# Reading the interface of a methyltransferase minibinder

On the bacterial protein-L-isoaspartate O-methyltransferase, a stretch of valine-rich strands lies beside helices and loops that carry acidic side chains. This is the surface our 66-residue helical minibinder covers. All structures and binding outcomes here are computed predictions, and none was measured in an assay.

Target sequence: MTDYSQSRRKMVDNQLRTNDVTDHRILDAMEAIPRERFVPASKKAIAYIDEDLPVGPADCGRVLMKPHIFGKLVQLAEIREDHVVLVVGAGAGYSAAVLSNLAASIVALEENEDLVKSATDVLVDLGIENAVVVDGPLVKGYASEGPYDVIFVDGAVETLPSVLTDQLKPLGRLVVVEGQGGAGVARLYQKSGEAVSSRFGFNAAAGLLPGFAAAEEFVF

Starting binder: SAFDRFDGLPFALRIRLREIAPKYSPEENEELAEILAEQRRRTGRITMREIYDLADLVAERARRRQ

Here is the predicted structure of the unmutated complex.
């Protein structure tokens, strides 16, 4: 049986702390959650490298977000222990598992049936009781169990649909990576009354979530 | 619904039951609810694993009766 505890500790020390992830709750959660349980068997040996890793069925286009970007995005969200959190794009379930240590409840939205099944199985196997994977289109959010204190978008979007920010509670926060590749930025959206504002968080690249590409425009 | 008696459960467990309800017949949901209630009487709690495992069991029993 391979013991990943040292690799997990090195991820925290060498990727998170060195990239301004300083919230001890986040560091403790990411050291506690076995990231190797959320990657394909063939990828377990590299589960802790600071890179996006493919997950799910071949060619589904889904990735597990690289650790330092994920840790910084969680920190930007300012999650509190009494929060109800929506994860958009649960993927393999890693973000739901980490966030389950930080918040009261996690609703983890995923539209790929294979990923819904595998994410559910790993959360149950880990004994996580405050996170549930729900099936539905990512672009729609999950209004029936909303509104939410935090919406954590586990990937990149080119255009953020207003339906997601509509599902925030008053004073709710949404974090997301906007844009492609080297032009990508992590942003924080915050609701105040009925108004939603946003601010720059940090430069970030992440995998594009299905359904969030911008429509092609033609200028005449 | 068959699961109204479980409104005191933690939020994530209640969401899971609401996800189950439309996937099964009213009779299957009532059977599952009775099994979950008996488990709660016996042990004092219901777990996420129990909800998943017992839903599968009820669905398997229904298939065998066909």
């Amino acid at each position: 049986m391979t013991d990943y505890s040292q690799s997990r500790r090195k991820m925290v020390d060498n990727q998170l702390r060195t990239n301004d992830v300083t919230d001890h709750r986040i560091l403790d959660a990411m050291e506690a959650i076995p990231r190797e349980r959320f990657v394909p068997a063939s990828k377990k040996a590299i589960a802790y490298i600071d890179e996006d890793l493919p997950v799910g069925p071949a060619d589904c286009g889904r990735v597990l977000m690289k650790p330092h970007i994920f840790g910084k995005l969680v920190q930007l969200a300012e999650i509190r222990e009494d929060h109800v959190v929506l994860v958009v794009g649960a993927g393999a379930g890693y973000s739901a598992a980490v966030l389950s240590n930080l918040a009261a409840s996690i609703v983890a939205l995923e539209e790929n049936e294979d990923l819904v099944k595998s994410a559910t199985d790993v959360l149950v196997d880990l004994g996580i009781e405050n996170a549930v994977v729900v099936d539905g289109p990512l672009v729609k959010g999950y209004a029936s169990e909303g509104p939410y204190d935090v919406i954590f978008v586990d990937g990149a979007v080119e255009t953020l649909p207003s339906v997601l920010t509509d599902q925030l509670k008053p004073l709710g926060r949404l974090v997301v990576v906007e844009g492609q590749g080297g032009a990508g930025v992590a942003r924080l959206y915050q609701k105040s009354g009925e108004a939603v504002s946003s601010r720059f968080g940090f430069n970030a690249a992440a995998g594009l979530l299905p359904g969030f590409a911008a429509a092609e425009e033609f200028v005449f | 619904s068959a699961f109204d008696r479980f409104d005191g459960l933690p939020f994530a467990l209640r969401i899971r039951l609401r996800e189950i309800a439309p996937k099964y017949s009213p009779e299957e949901n009532e059977e599952l609810a009775e099994i979950l209630a008996e488990q709660r009487r016996r042990t004092g709690r219901i777990t996420m694993r129990e909800i998943y495992d017992l839903a599968d069991l009820v669905a398997e029993r229904a298939r065998r009766r066909q």

In the starting model, binder helix 1 lies across the target's strands, while helix 3 meets the target helix bearing T120, V124 and D125. Residues numbered up to 66 below are the binder's, and all higher numbers are the target's. Each candidate is made from the running best and compared with it.

## Helix 3 and the contacts along helix 1

Q: Binder R49 rests on target V124 and forms a salt bridge with D125. True or false: compared with the starting design, R49W changes predicted binding very little.

A: False; predicted binding deteriorates sharply, and the model cannot place the binder with confidence. Tryptophan gives up the charge pair, and its rigid rings may fit poorly where a flexible chain lay.

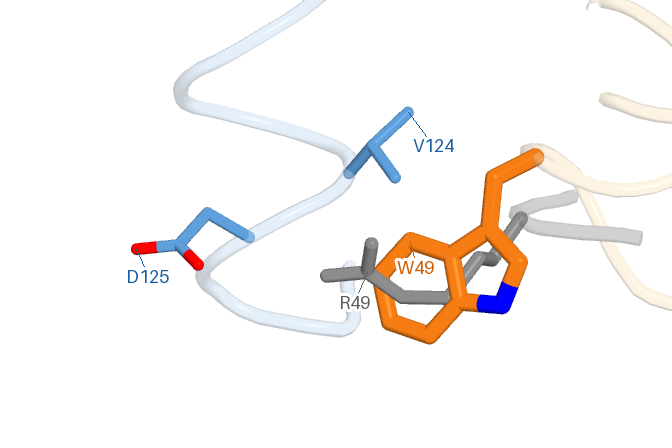
R49W beside target V124 and D125, with the old side chain gray, the new one orange and target residues blue. Here and below, any dashes link polar atoms that lie close in one sampled model; some don't hold up in repeat predictions, and the text doesn't count them.

Q: Binder F11 touches target V84 and S105, R18 pairs with E145, M48 contacts E129, and R49 meets V124 and D125. How do F11K, R18Y, M48Y and R49F together change affinity?

A: They probably lower it a great deal, according to the prediction, and no reliable pose emerges. Removing both salt bridges and putting a charge against V84 could each hurt, but their effects cannot be separated.

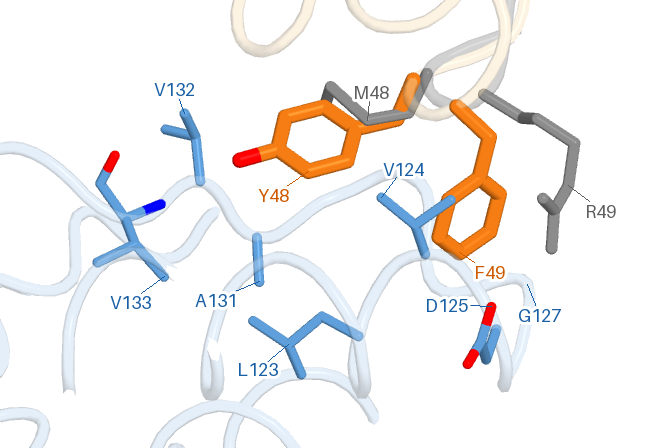
M48Y and R49F, laid onto the earlier design's pose, near target residues including V124, D125 and V132.

Q: Binder L13 only grazes target E129. Does L13E cost us anything in binding?

A: Yes, predicted binding weakens, and the binder's placement becomes uncertain. Repulsion between the new glutamate and E129 is a plausible cause. The starting design remains the running best.

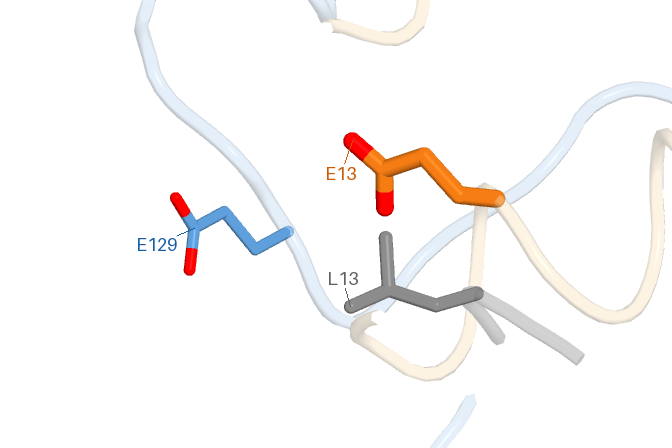
L13E next to target E129.

## Helix 1, the strands and target Y142

Q: Binder P22 makes no lasting contact with the target. Is P22R harmful or helpful?

A: Helpful, apparently, with a large predicted gain. R22 hydrogen-bonds to target Y142, and binder K23 forms a salt bridge with D135, although E19 also comes near that like charge. R16 loses its packing on V132, as does M48 on E129.

Arginine's reach probably matters, and replacing proline, which lacks a backbone hydrogen-bond donor, may also steady helix 1. P22R is carried forward.

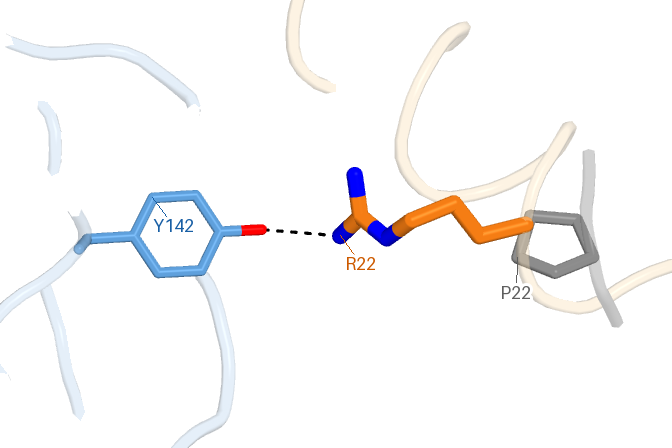
P22R with target Y142.

Q: Binder I15 sits against target V132 and E145. True or false: compared with the running best, I15V changes binding very little.

A: True, in the prediction. Valine keeps both contacts, and binder E19 hydrogen-bonds to Y142. Isoleucine's extra carbon seems dispensable, but the running best keeps I15.

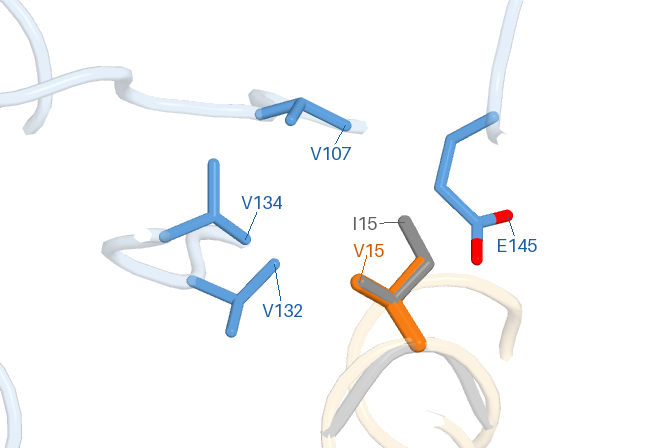
I15V among target V107, V132, V134 and E145.

Q: The ring of binder F11 lies on target V84 and S105. How does F11S change affinity?

A: It is predicted to lower it. Serine hydrogen-bonds to S105, and E19 to Y142, but the packing against V84 disappears. Those polar contacts apparently cannot replace a ring covering a hydrophobic patch.

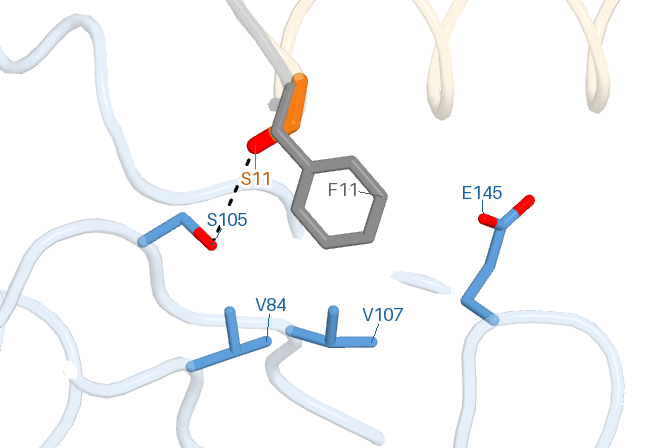
F11S with target V84, S105, V107 and E145.

Q: Does F11H, which puts a different ring at that site by V84 and S105, cost us anything?

A: No cost; predicted binding holds. Histidine leans on both residues and adds a hydrogen bond to S105. Since serine makes that bond too, the ring's packing is the likelier requirement. With no clear gain, F11 stays.

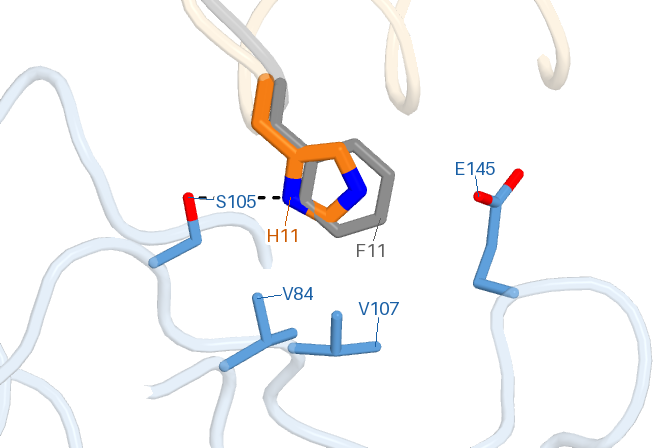
F11H with target V84, S105, V107 and E145.

Q: Binder A12 nestles against target N130, A131 and V132, I15 touches V132 and E145, E19 lies near D135, and R22 bonds to Y142. Is combining A12L, I15M, E19K and R22K harmful or helpful?

A: Harmful, apparently: predicted binding falls steeply, leaving no trustworthy pose. Leucine may crowd the close approach that alanine allows, though any of the four mutations could contribute.

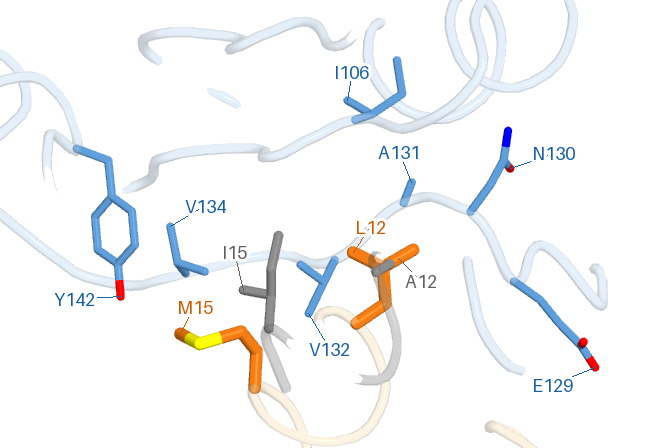
A12L and I15M near target residues including N130, A131, V132 and V134.

## The V124 helix and the target's loops

Q: Binder R49 still lies along target V124 and pairs with D125. True or false: R49F alone changes binding very little.

A: False; predicted binding deteriorates badly. Phenylalanine merely brushes target D121, and the binder shifts. F11 trades V84 for N130, A12 leaves N130 and A131 for a backbone hydrogen bond with E129, and P10 settles against E129. Taken with R49W, this suggests that aromatic rings suit position 49 poorly.

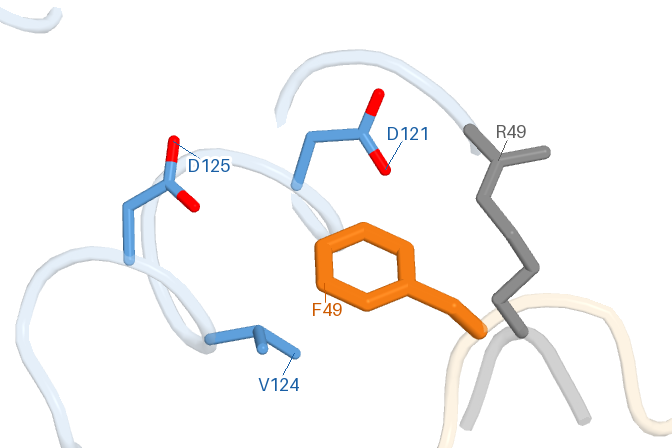
R49F near target D121, V124 and D125, with the old binder laid onto the new pose.

Q: Binder R22 hydrogen-bonds to target Y142. How does R22F change affinity?

A: It probably lowers it, going by the model. Phenylalanine cannot make that bond and finds no stable contact in its place. The benefit of P22R therefore seems to involve arginine itself, beyond the removal of proline.

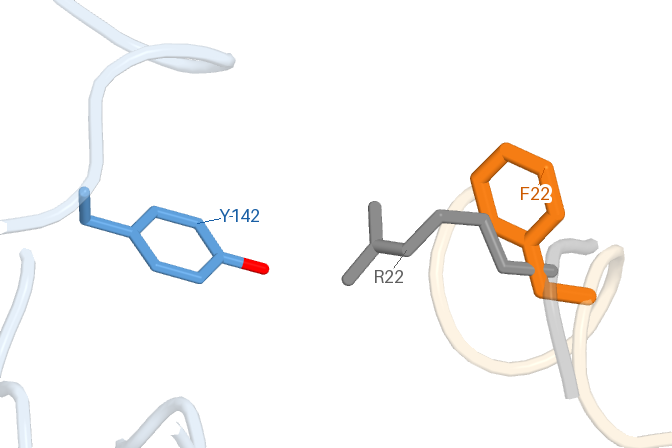
R22F with target Y142.

Q: Binder A12 touches target N130, A131 and V132, loop residue T47 skims E129, M48 has a backbone hydrogen bond with E129, and R49 holds V124 and D125. Do A12W, T47Y, M48N and R49K together cost us anything?

A: Yes, much of the predicted binding is lost. In a shifted pose, W12 lies on E129 and V132, with a backbone bond to E129. Y47 has no steady partner, N48 rests on V124, and K49 hardly reaches D121 or V124.

Binder R16 gains a bond to the V133 backbone, but F11 moves from V84 to N130 and K23 loses its salt bridge with D135. Tryptophan's bulk may displace helix 1, though this candidate cannot single it out. The running best still carries only P22R.

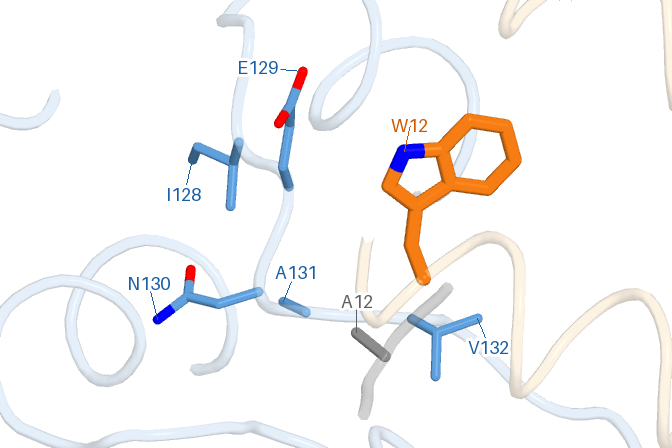
A12W beside target I128, E129, N130, A131 and V132.

## Around target V132

Q: In the running best, binder R16 makes only glancing contact with target V132. Is R16A harmful or helpful?

A: Helpful, apparently; predicted binding improves. A16 touches V132 just as lightly. Binder E19 gains a hydrogen bond to Y142 and M48 packs against E129, while F11 loses S105 and A12 loses A131 and V132.

These mixed changes do not clearly explain the gain. Alanine may help by favoring the helix and removing an underused long chain. R16A is carried forward.

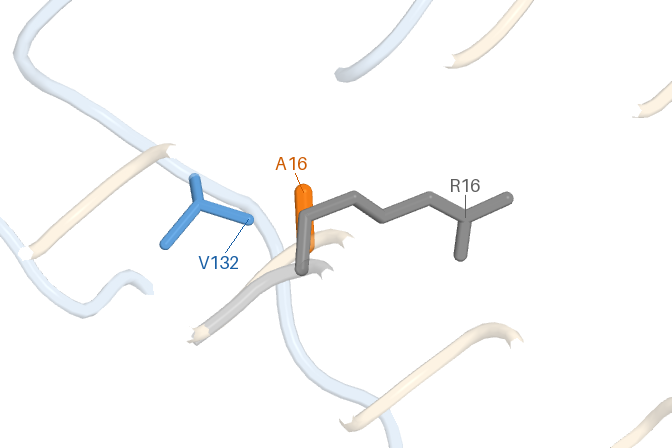
R16A beside target V132.

Q: Binder I15 contacts target V132 and E145. P26 in helix 2 and E50 in helix 3 have no steady target partners, and D56, also in helix 3, just grazes K117. True or false: I15V, P26D, E50D and D56E together change binding very little.

A: False; predicted binding improves. V15 keeps the same partners, and F11 gains packing on S105 and V107. None of the three new acidic residues holds a contact with the target.

Because I15V alone was neutral in an earlier background, the gain may involve indirect effects on the binder's shape, but no single mutation can take the credit. All four are carried forward.

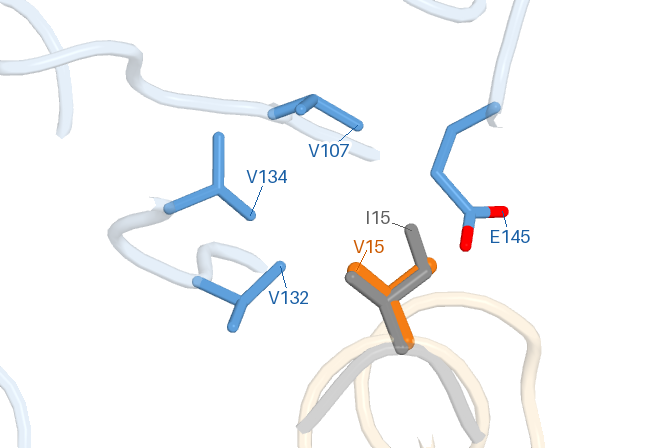
I15V with target V107, V132, V134 and E145.

## The acidic edge at E129 and D125

Q: Binder L13 still sits just within reach of target E129. How does L13Q change affinity?

A: It probably leaves it unchanged, as computed. Glutamine hydrogen-bonds to E129, and A12 regains A131 and V132, without a clear benefit. Tolerance of this neutral counterpart of glutamate supports charge as the trouble with L13E. The running best keeps L13.

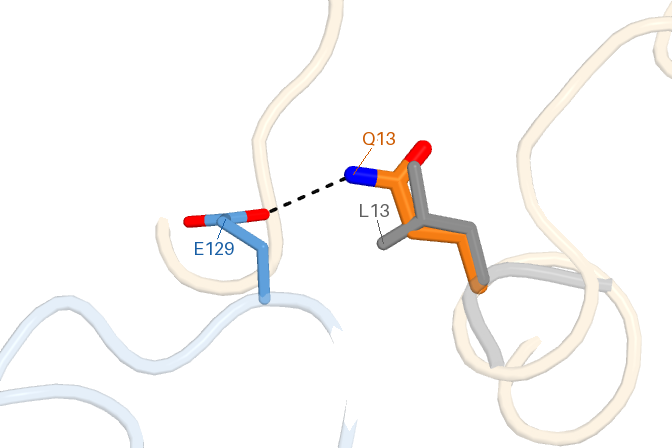
L13Q next to target E129.

Q: Binder R49 provides both packing on target V124 and a salt bridge to D125. Does R49M cost us anything?

A: No cost; modelled binding holds. Methionine loses the salt bridge but stays on V124. In this background, a flexible chain lying against that valine seems to matter more than charge. R49 is retained.

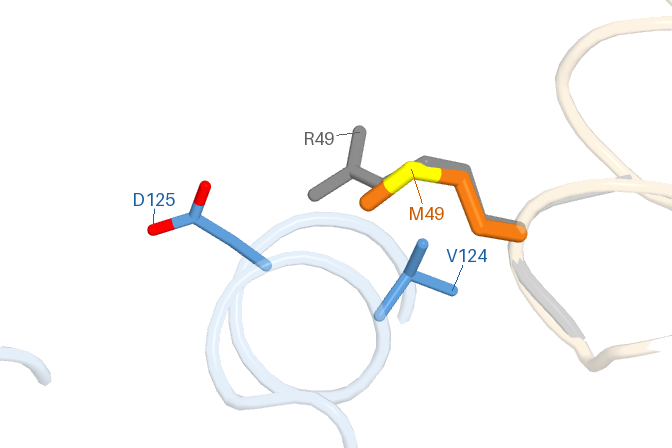
R49M beside target V124 and D125.

## What this surface asks of a binder

The best design overall carries I15V, R16A, P22R, P26D, E50D and D56E. It is predicted to bind far better than the start, with a confidently modelled interface.

Final binder: SAFDRFDGLPFALRVALREIARKYSDEENEELAEILAEQRRRTGRITMRDIYDLAELVAERARRRQ

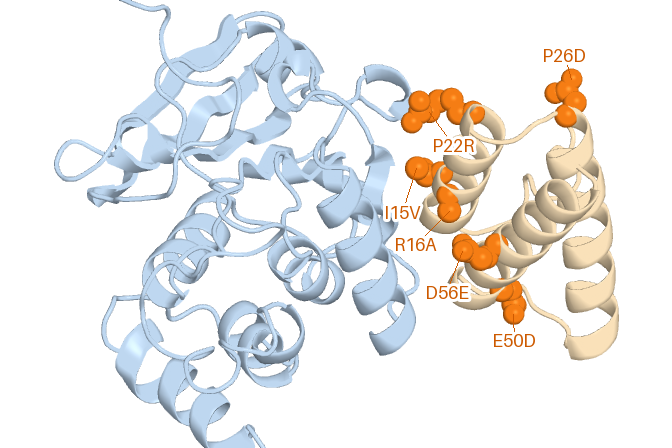
The whole final complex, with the target pale blue, the binder pale orange and side chains that differ from the start as orange spheres.

Along helix 1, the predictions favor a ring at position 11, phenylalanine or histidine, over target V84, and isoleucine or valine at 15 against V132. Alanine is preferred to arginine at 16, and arginine at 22 is favored over proline or phenylalanine, although its bond to Y142 is not among the final model's steady contacts. That model pairs binder R18 with E145, E19 with Y142 and K23 with D135, but no candidate tests these residues alone.

On helix 3, the predictions favor a long, flexible arginine or methionine at 49 against target V124, with M48 on E129 and Y52 on T120 and V124.

They disfavor aromatic rings at 49, serine at 11 and a negative charge at 13, beside target E129. Keeping position 12 small also looks prudent, though larger residues there appear only alongside other mutations.